Target, a YjgF-like protein from Dothideomycetidae: MLGGWDSEGNLDSDDWQGQIDNAFDNVDRVLQAAGLRGWEDVYLIRSYQLDIANHFEYFVEKLKNRIPGHRPIWTALGVPKLAFPPMLVEIEVEAYRSKQ

Starting nanobody, numbered sequentially along its chain: EVQLVESGGGLVQAGGSLRLSCAASGSSARSLSMRWYRQAPGKQRELVASIDSYGSIYYVDSVKGRFTISRDNAENTLYLQMNSLKPEDTAVYYCWDRRWSGKGAKYWGQGTQVTVSS

A model of the two together, with the target as the first chain:
């Protein structure tokens, strides 16, 4: 599971868009460190958001642009709290490289 | 160090149009996200529109269908085309840019005033 922390582990509880941006980048970074391409290799997504009704559209738009070539199985949940109080989003992915 | 310079603000009658520009200079590092914010007197600064490095675009509901954000990667310039302007759009508009770095460096422009008269 990956939250919206920056490279120093900081969370900006006032910047919901920034936490989503960071979480997307953190997924790419972890997958690339594991020898995958990144979001392109994701086939399953579980996402957890505070205040999901107000922030879901932005999440969808980013996902469409990060994975334009296929549609992973996606479950998105609104939750009242995450593990750390400043945290607004967490993303869990499963990925597989089917070629090469 | 990134420097952001906004232009294109001014006084316009309701129903009119303006095109804001924001030129970024001082770094060749890739931009992660660029945004327009606005702040009306006595109000909190609010996000208006954003575009990321993958072309993902967001607009606040109050401007959807009237404003268009775009970016010219060759010139490293962010645009906001504002059509069908309303007095409620009166604000200082700020450019915001986030560059890829270990700290997620964020930069603000100085702002450009947009005034919409009735």

All structures and changes in binding described here are computed predictions, not measurements.

What's the verdict on L32Y/G102T in the binder? Result: unfavourable, with weaker predicted binding. These replacements enlarge side chains in CDR1 and CDR3. Neither the starting design nor the variant settles into a reliable pose, so contacts cannot explain the loss.

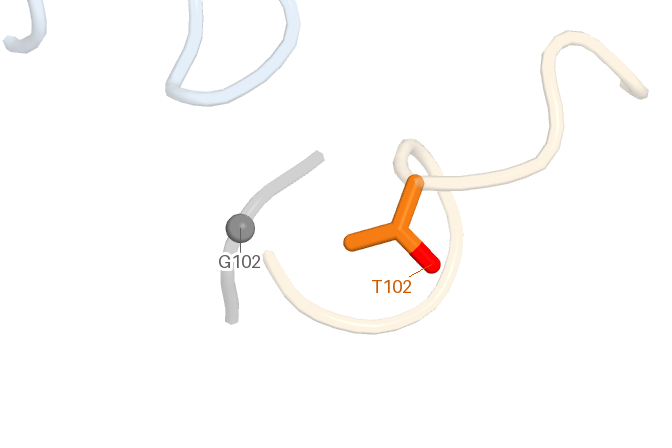
G102T, with the old binder overlaid on the new pose and no target residue near enough to draw; close-ups show old side chains in gray, new ones in orange and target residues in blue. Dashes in these pictures mark polar contacts in a single prediction; some don't hold up in repeat predictions, and the text doesn't count them.

After S50Q/D52P, does binding go down? Result: yes, it is predicted to fall. CDR2 gains a longer polar side chain and trades an acid for a rigid proline, but the binder's placement remains uncertain.

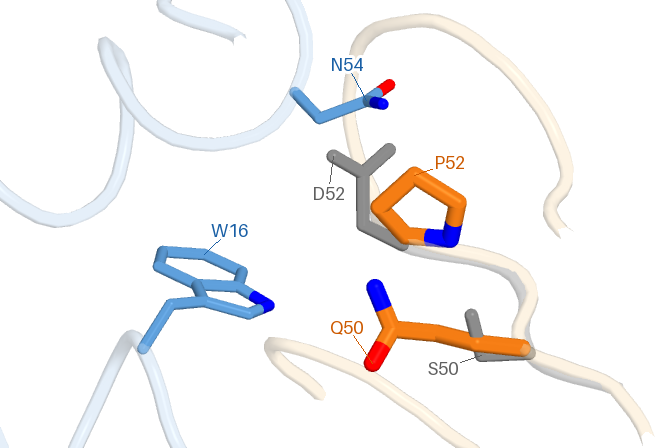
S50Q/D52P near target W16 and N54, with the old binder overlaid on the new pose.

Is R35L/G102M likely to be harmful? Result: yes, the prediction is for weaker binding. A positive charge in CDR1 and a flexible glycine in CDR3 both give way to hydrophobic residues, with no dependable pose to show which matters.

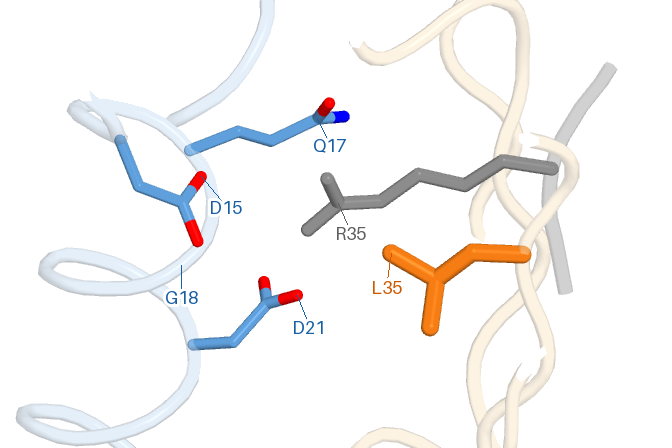
R35L near target D15, Q17, G18 and D21.

How does I57F/G102L fare? Result: unfavourably, with lower predicted affinity. Extra hydrophobic bulk in CDR2 and CDR3 yields no well-defined interface. Every replacement of binder G102 so far has come with a second change, so it cannot be blamed alone.

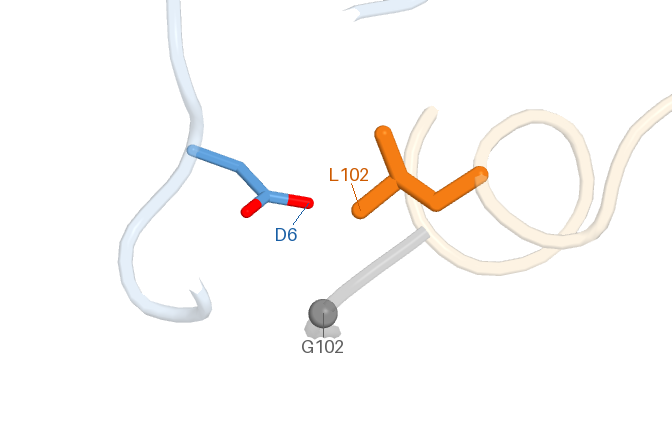
G102L near target D6, with the old binder overlaid on the new pose.

Does binding drop after S33G? Result: yes, modelled binding declines. Removing this small CDR1 side chain may loosen the loop, though no trustworthy pose supports that guess.

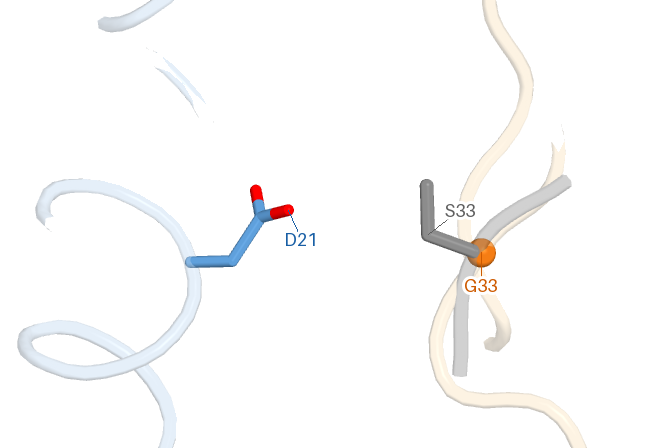
S33G near target D21.

Would S50T/D52L hurt binding? Result: yes, it is expected to. CDR2 becomes more hydrophobic and loses a charge, and the pose is still unresolved. The starting design remains the current lead.

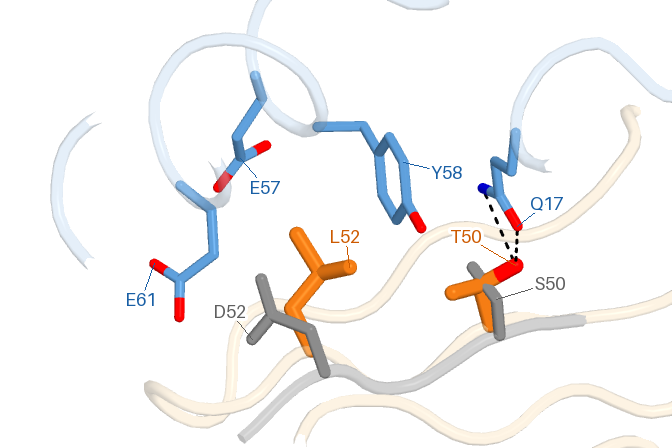
S50T/D52L near target Q17, E57, Y58 and E61, with the old binder overlaid on the new pose.

What should we make of S28T/Y58F? Result: favourable, as predicted binding improves, and this variant becomes the current lead. A credible pose now appears, with binder F58 in CDR2 resting against target W16 and Y58, while T28 in CDR1 makes no lasting contact. Packing among aromatic rings is a plausible help, but tyrosine has a ring too, and neither replacement is tested alone.

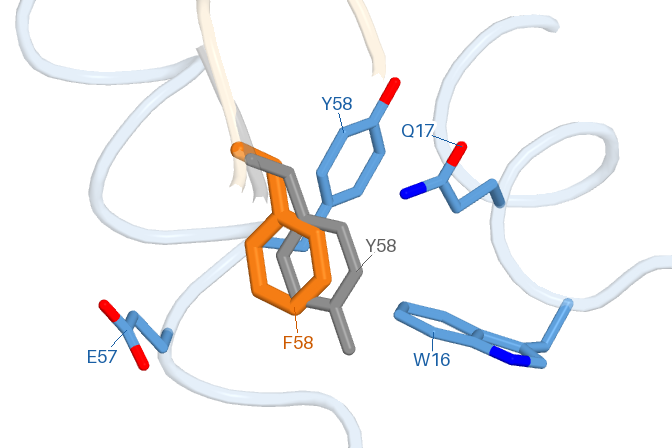
Binder Y58F near target W16, Q17, E57 and Y58.

With Y54E/S56Q, does binding weaken? Result: yes, the prediction drops sharply. In the current lead's CDR2, Y54 lies against target R66, and S56 nestles against target E61 and K62 while hydrogen bonding to N65. The variant has no reliable pose. Glutamate might seem a good partner for arginine, but it gives up the broad ring and adds negative charge to an already acidic neighbourhood. Glutamine may also be too long for the serine's place.

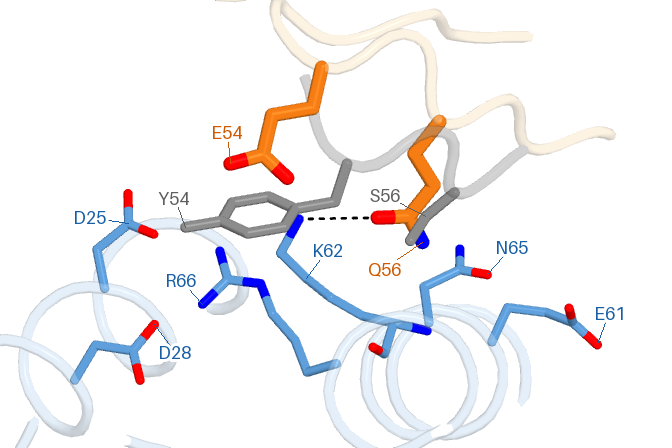
Y54E/S56Q near target D25, D28, E61, K62, N65 and R66.

Is D52E/F58H likely to do damage? Result: yes, predicted binding is far weaker, and the pose becomes uncertain. Binder D52 forms a salt bridge with target K62 while sitting close to the like-charged D21, so a longer acid could upset that balance. Histidine, smaller and more polar than binder F58, may also pack less well against target W16 and Y58.

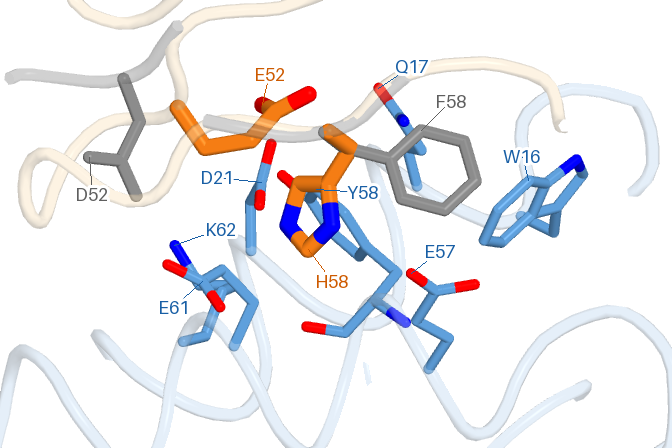
D52E/F58H near target W16, Q17, D21, E57, Y58, E61 and K62, with the variant overlaid on the earlier design's pose.

What's the verdict on R35S/Y54D? Result: very unfavourable, with much weaker computed binding. Binder R35 makes salt bridges to target D15 and D21 and a hydrogen bond to Q17, while binder Y54 leans on target R66. The variant loses its defined pose. Removing a positive charge and adding a negative one probably both suit this acidic surface poorly.

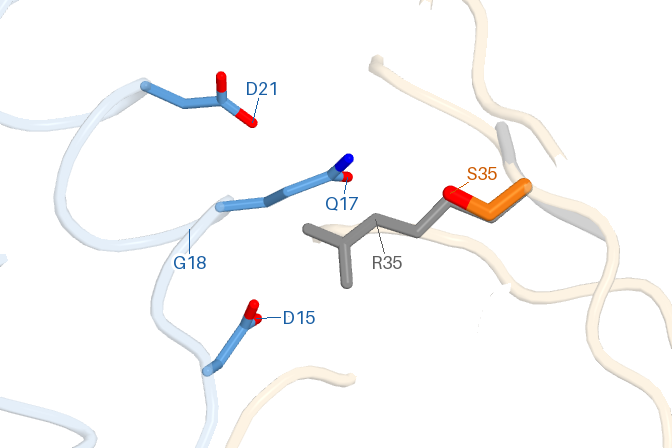
R35S near target D15, Q17, G18 and D21, with the variant overlaid on the earlier design's pose.

After W100G, does binding go down? Result: no, it is predicted to rise greatly, and the variant becomes the current lead. Neither tryptophan nor glycine at this CDR3 position touches the target consistently, and binder S56 even loses its hydrogen bond to target N65. The contacts therefore do not explain the gain. Perhaps glycine lets the loop adopt a shape that a large side chain hinders.

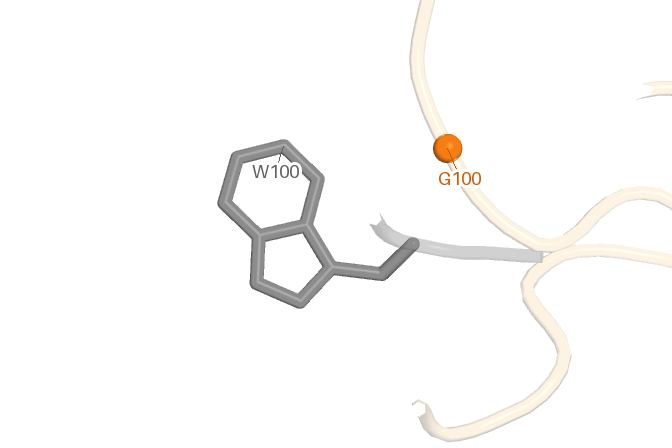
W100G, with the old binder overlaid on the new pose and no target residue near enough to draw.

Is S50A/R98P likely to be harmful? Result: yes, severely so in the prediction. Binder S50 only grazes target Y58, whereas R98 in CDR3 hydrogen bonds to N22 on a target helix. No convincing pose survives. Proline cannot donate that bond and constrains the backbone, making it the likelier culprit, though the pair does not prove it.

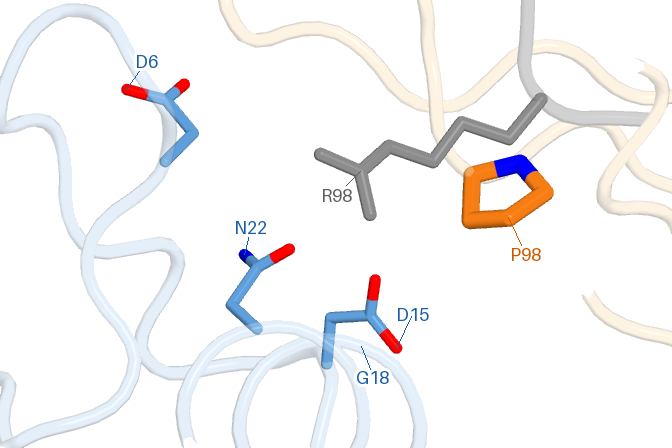
R98P near target D6, D15, G18 and N22.

How does S56N turn out? Result: unfavourably, with a large predicted loss. Binder S56 sits against target N65, and with asparagine the binder can no longer be placed reliably. This single replacement suggests that there is little room beside the target helix, which also fits the earlier variant with glutamine here.

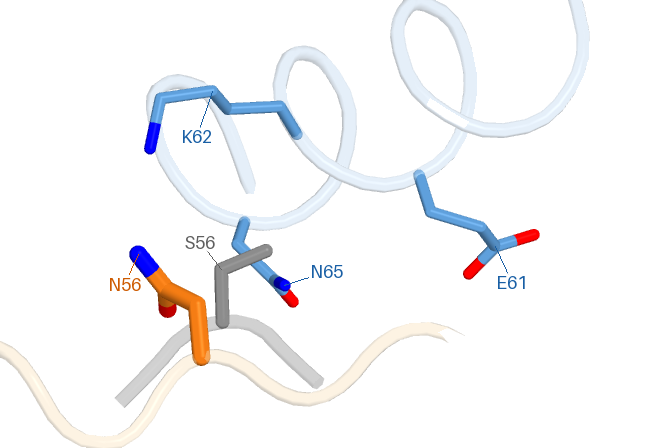
S56N near target E61, K62 and N65.

Does binding fall with Y54G/K106N? Result: yes, modelled binding falls steeply, although a pose persists. Glycine gives up binder Y54's packing against target R66. In CDR3, K106 had salt bridges to D12 and D15 in a target loop, and neutral asparagine merely brushes D12. Binder F58 picks up contact with target E61, apparently too little to compensate.

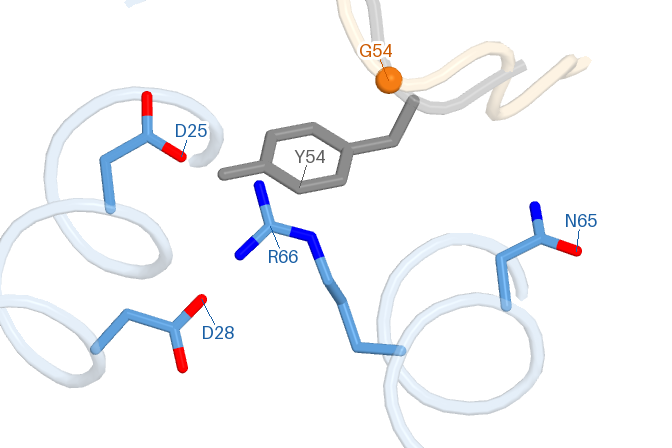
Y54G near target D25, D28, N65 and R66.

Should we expect R35T to hurt? Result: yes, predicted binding is much weaker. Arginine's salt bridge to target D15 disappears, and threonine hydrogen bonds to target Q17 instead. Elsewhere, binder Y37 gains a hydrogen bond to target Q17, binder L47 meets target W16, and binder F58 meets target E61. Even so the variant loses, suggesting that the long, positive side chain is worth more than these neutral contacts. The earlier leucine and serine variants agree.

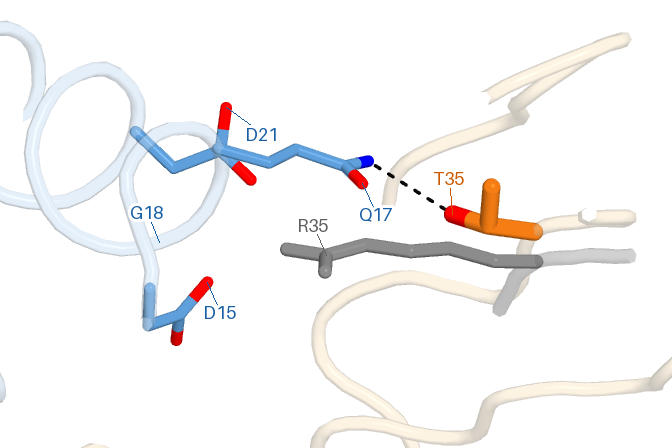
R35T near target D15, Q17, G18 and D21.

What's the verdict on F58Y/S101Q? Result: favourable, with stronger predicted binding, and this variant becomes the current lead. The binder's restored Y58 packs against target E57 and Y58, just as phenylalanine did. In CDR3, S101 hydrogen bonded to target S7 and touched E8. The longer Q101 lies against both D6 and E8 and bonds to the backbone of S7. That wider reach may explain the gain, though the two replacements are not separated.

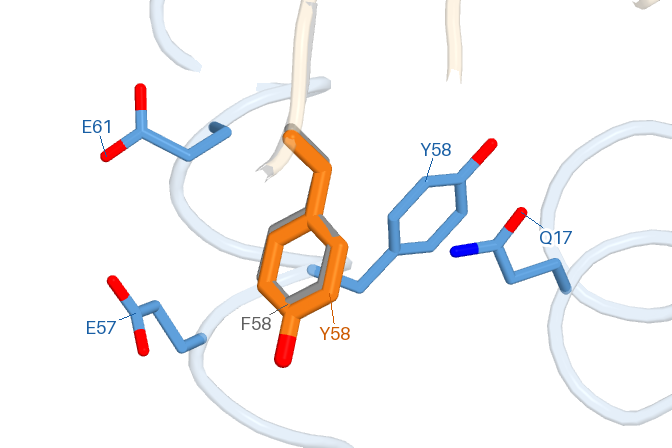
Binder F58Y near target Q17, E57, Y58 and E61.

After G100R/Q101S, does binding go down? Result: yes, by a wide margin in the prediction. Binder position 100 still makes no stable contact, and serine at 101 keeps none of glutamine's contacts. Hydrogen bonds vanish between binder G102's backbone and target D6, binder Y54's backbone and target N65, and binder S56 and the backbone of target E61, although S56 regains its bond to N65. Serine did reach the target when glycine preceded it, so a bulky residue at 100 may be disturbing the loop.

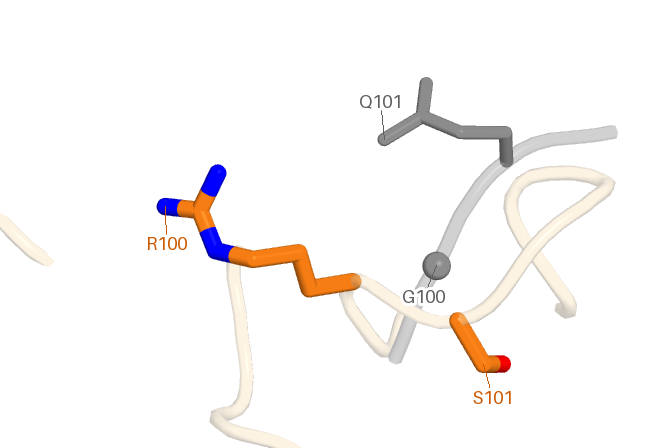
G100R/Q101S, with the old binder overlaid on the new pose and no target residue near enough to draw.

The best design overall carries S28T/W100G/S101Q, with position 58 back to tyrosine. It has a confidently modelled interface and is predicted to bind far better than the start.

Final sequence: EVQLVESGGGLVQAGGSLRLSCAASGSTARSLSMRWYRQAPGKQRELVASIDSYGSIYYVDSVKGRFTISRDNAENTLYLQMNSLKPEDTAVYYCWDRRGQGKGAKYWGQGTQVTVSS

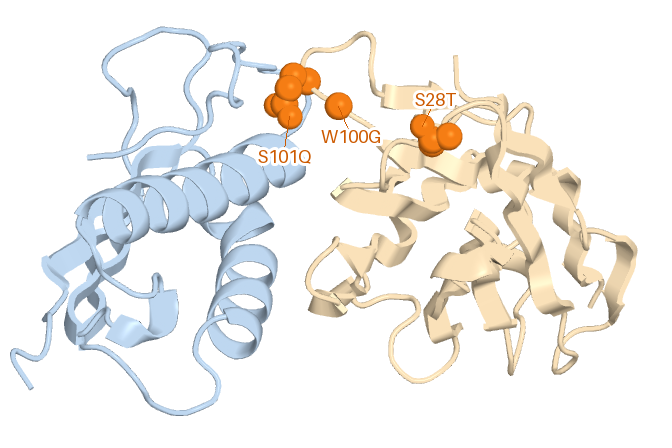
The final complex, with the target in pale blue, the binder in pale orange and side chains that differ from the start as orange spheres.

So what does this target want from a binder? The predictions favour positive side chains facing its acidic loop: binder R35 pairs with target D15, K103 with D12 and D14, and K106 with D12 and D15. Of these, only R35 is tested alone. CDR3 does best with glycine at 100, followed by Q101 and the backbone of G102 engaging target D6 to E8, while binder R98 hydrogen bonds to target N22.

Along the target's helices, the predictions favour aromatic rings at binder 54, against target R66, and at binder 58, where tyrosine or phenylalanine lies against target E57 and Y58. Small polar residues complete the fit, with binder S56 beside target E61, K62 and N65, and binder S50 bonding to target Q17. Binder D52 and framework K64 add salt bridges to target K62 and E57, respectively.

The predictions argue most directly against removing the binder's arginine at 35, enlarging its serine at 56 or placing bulk at 100. On the weaker evidence of paired replacements, they also discourage acids at 54, proline at 98 and loss of the charge at 106.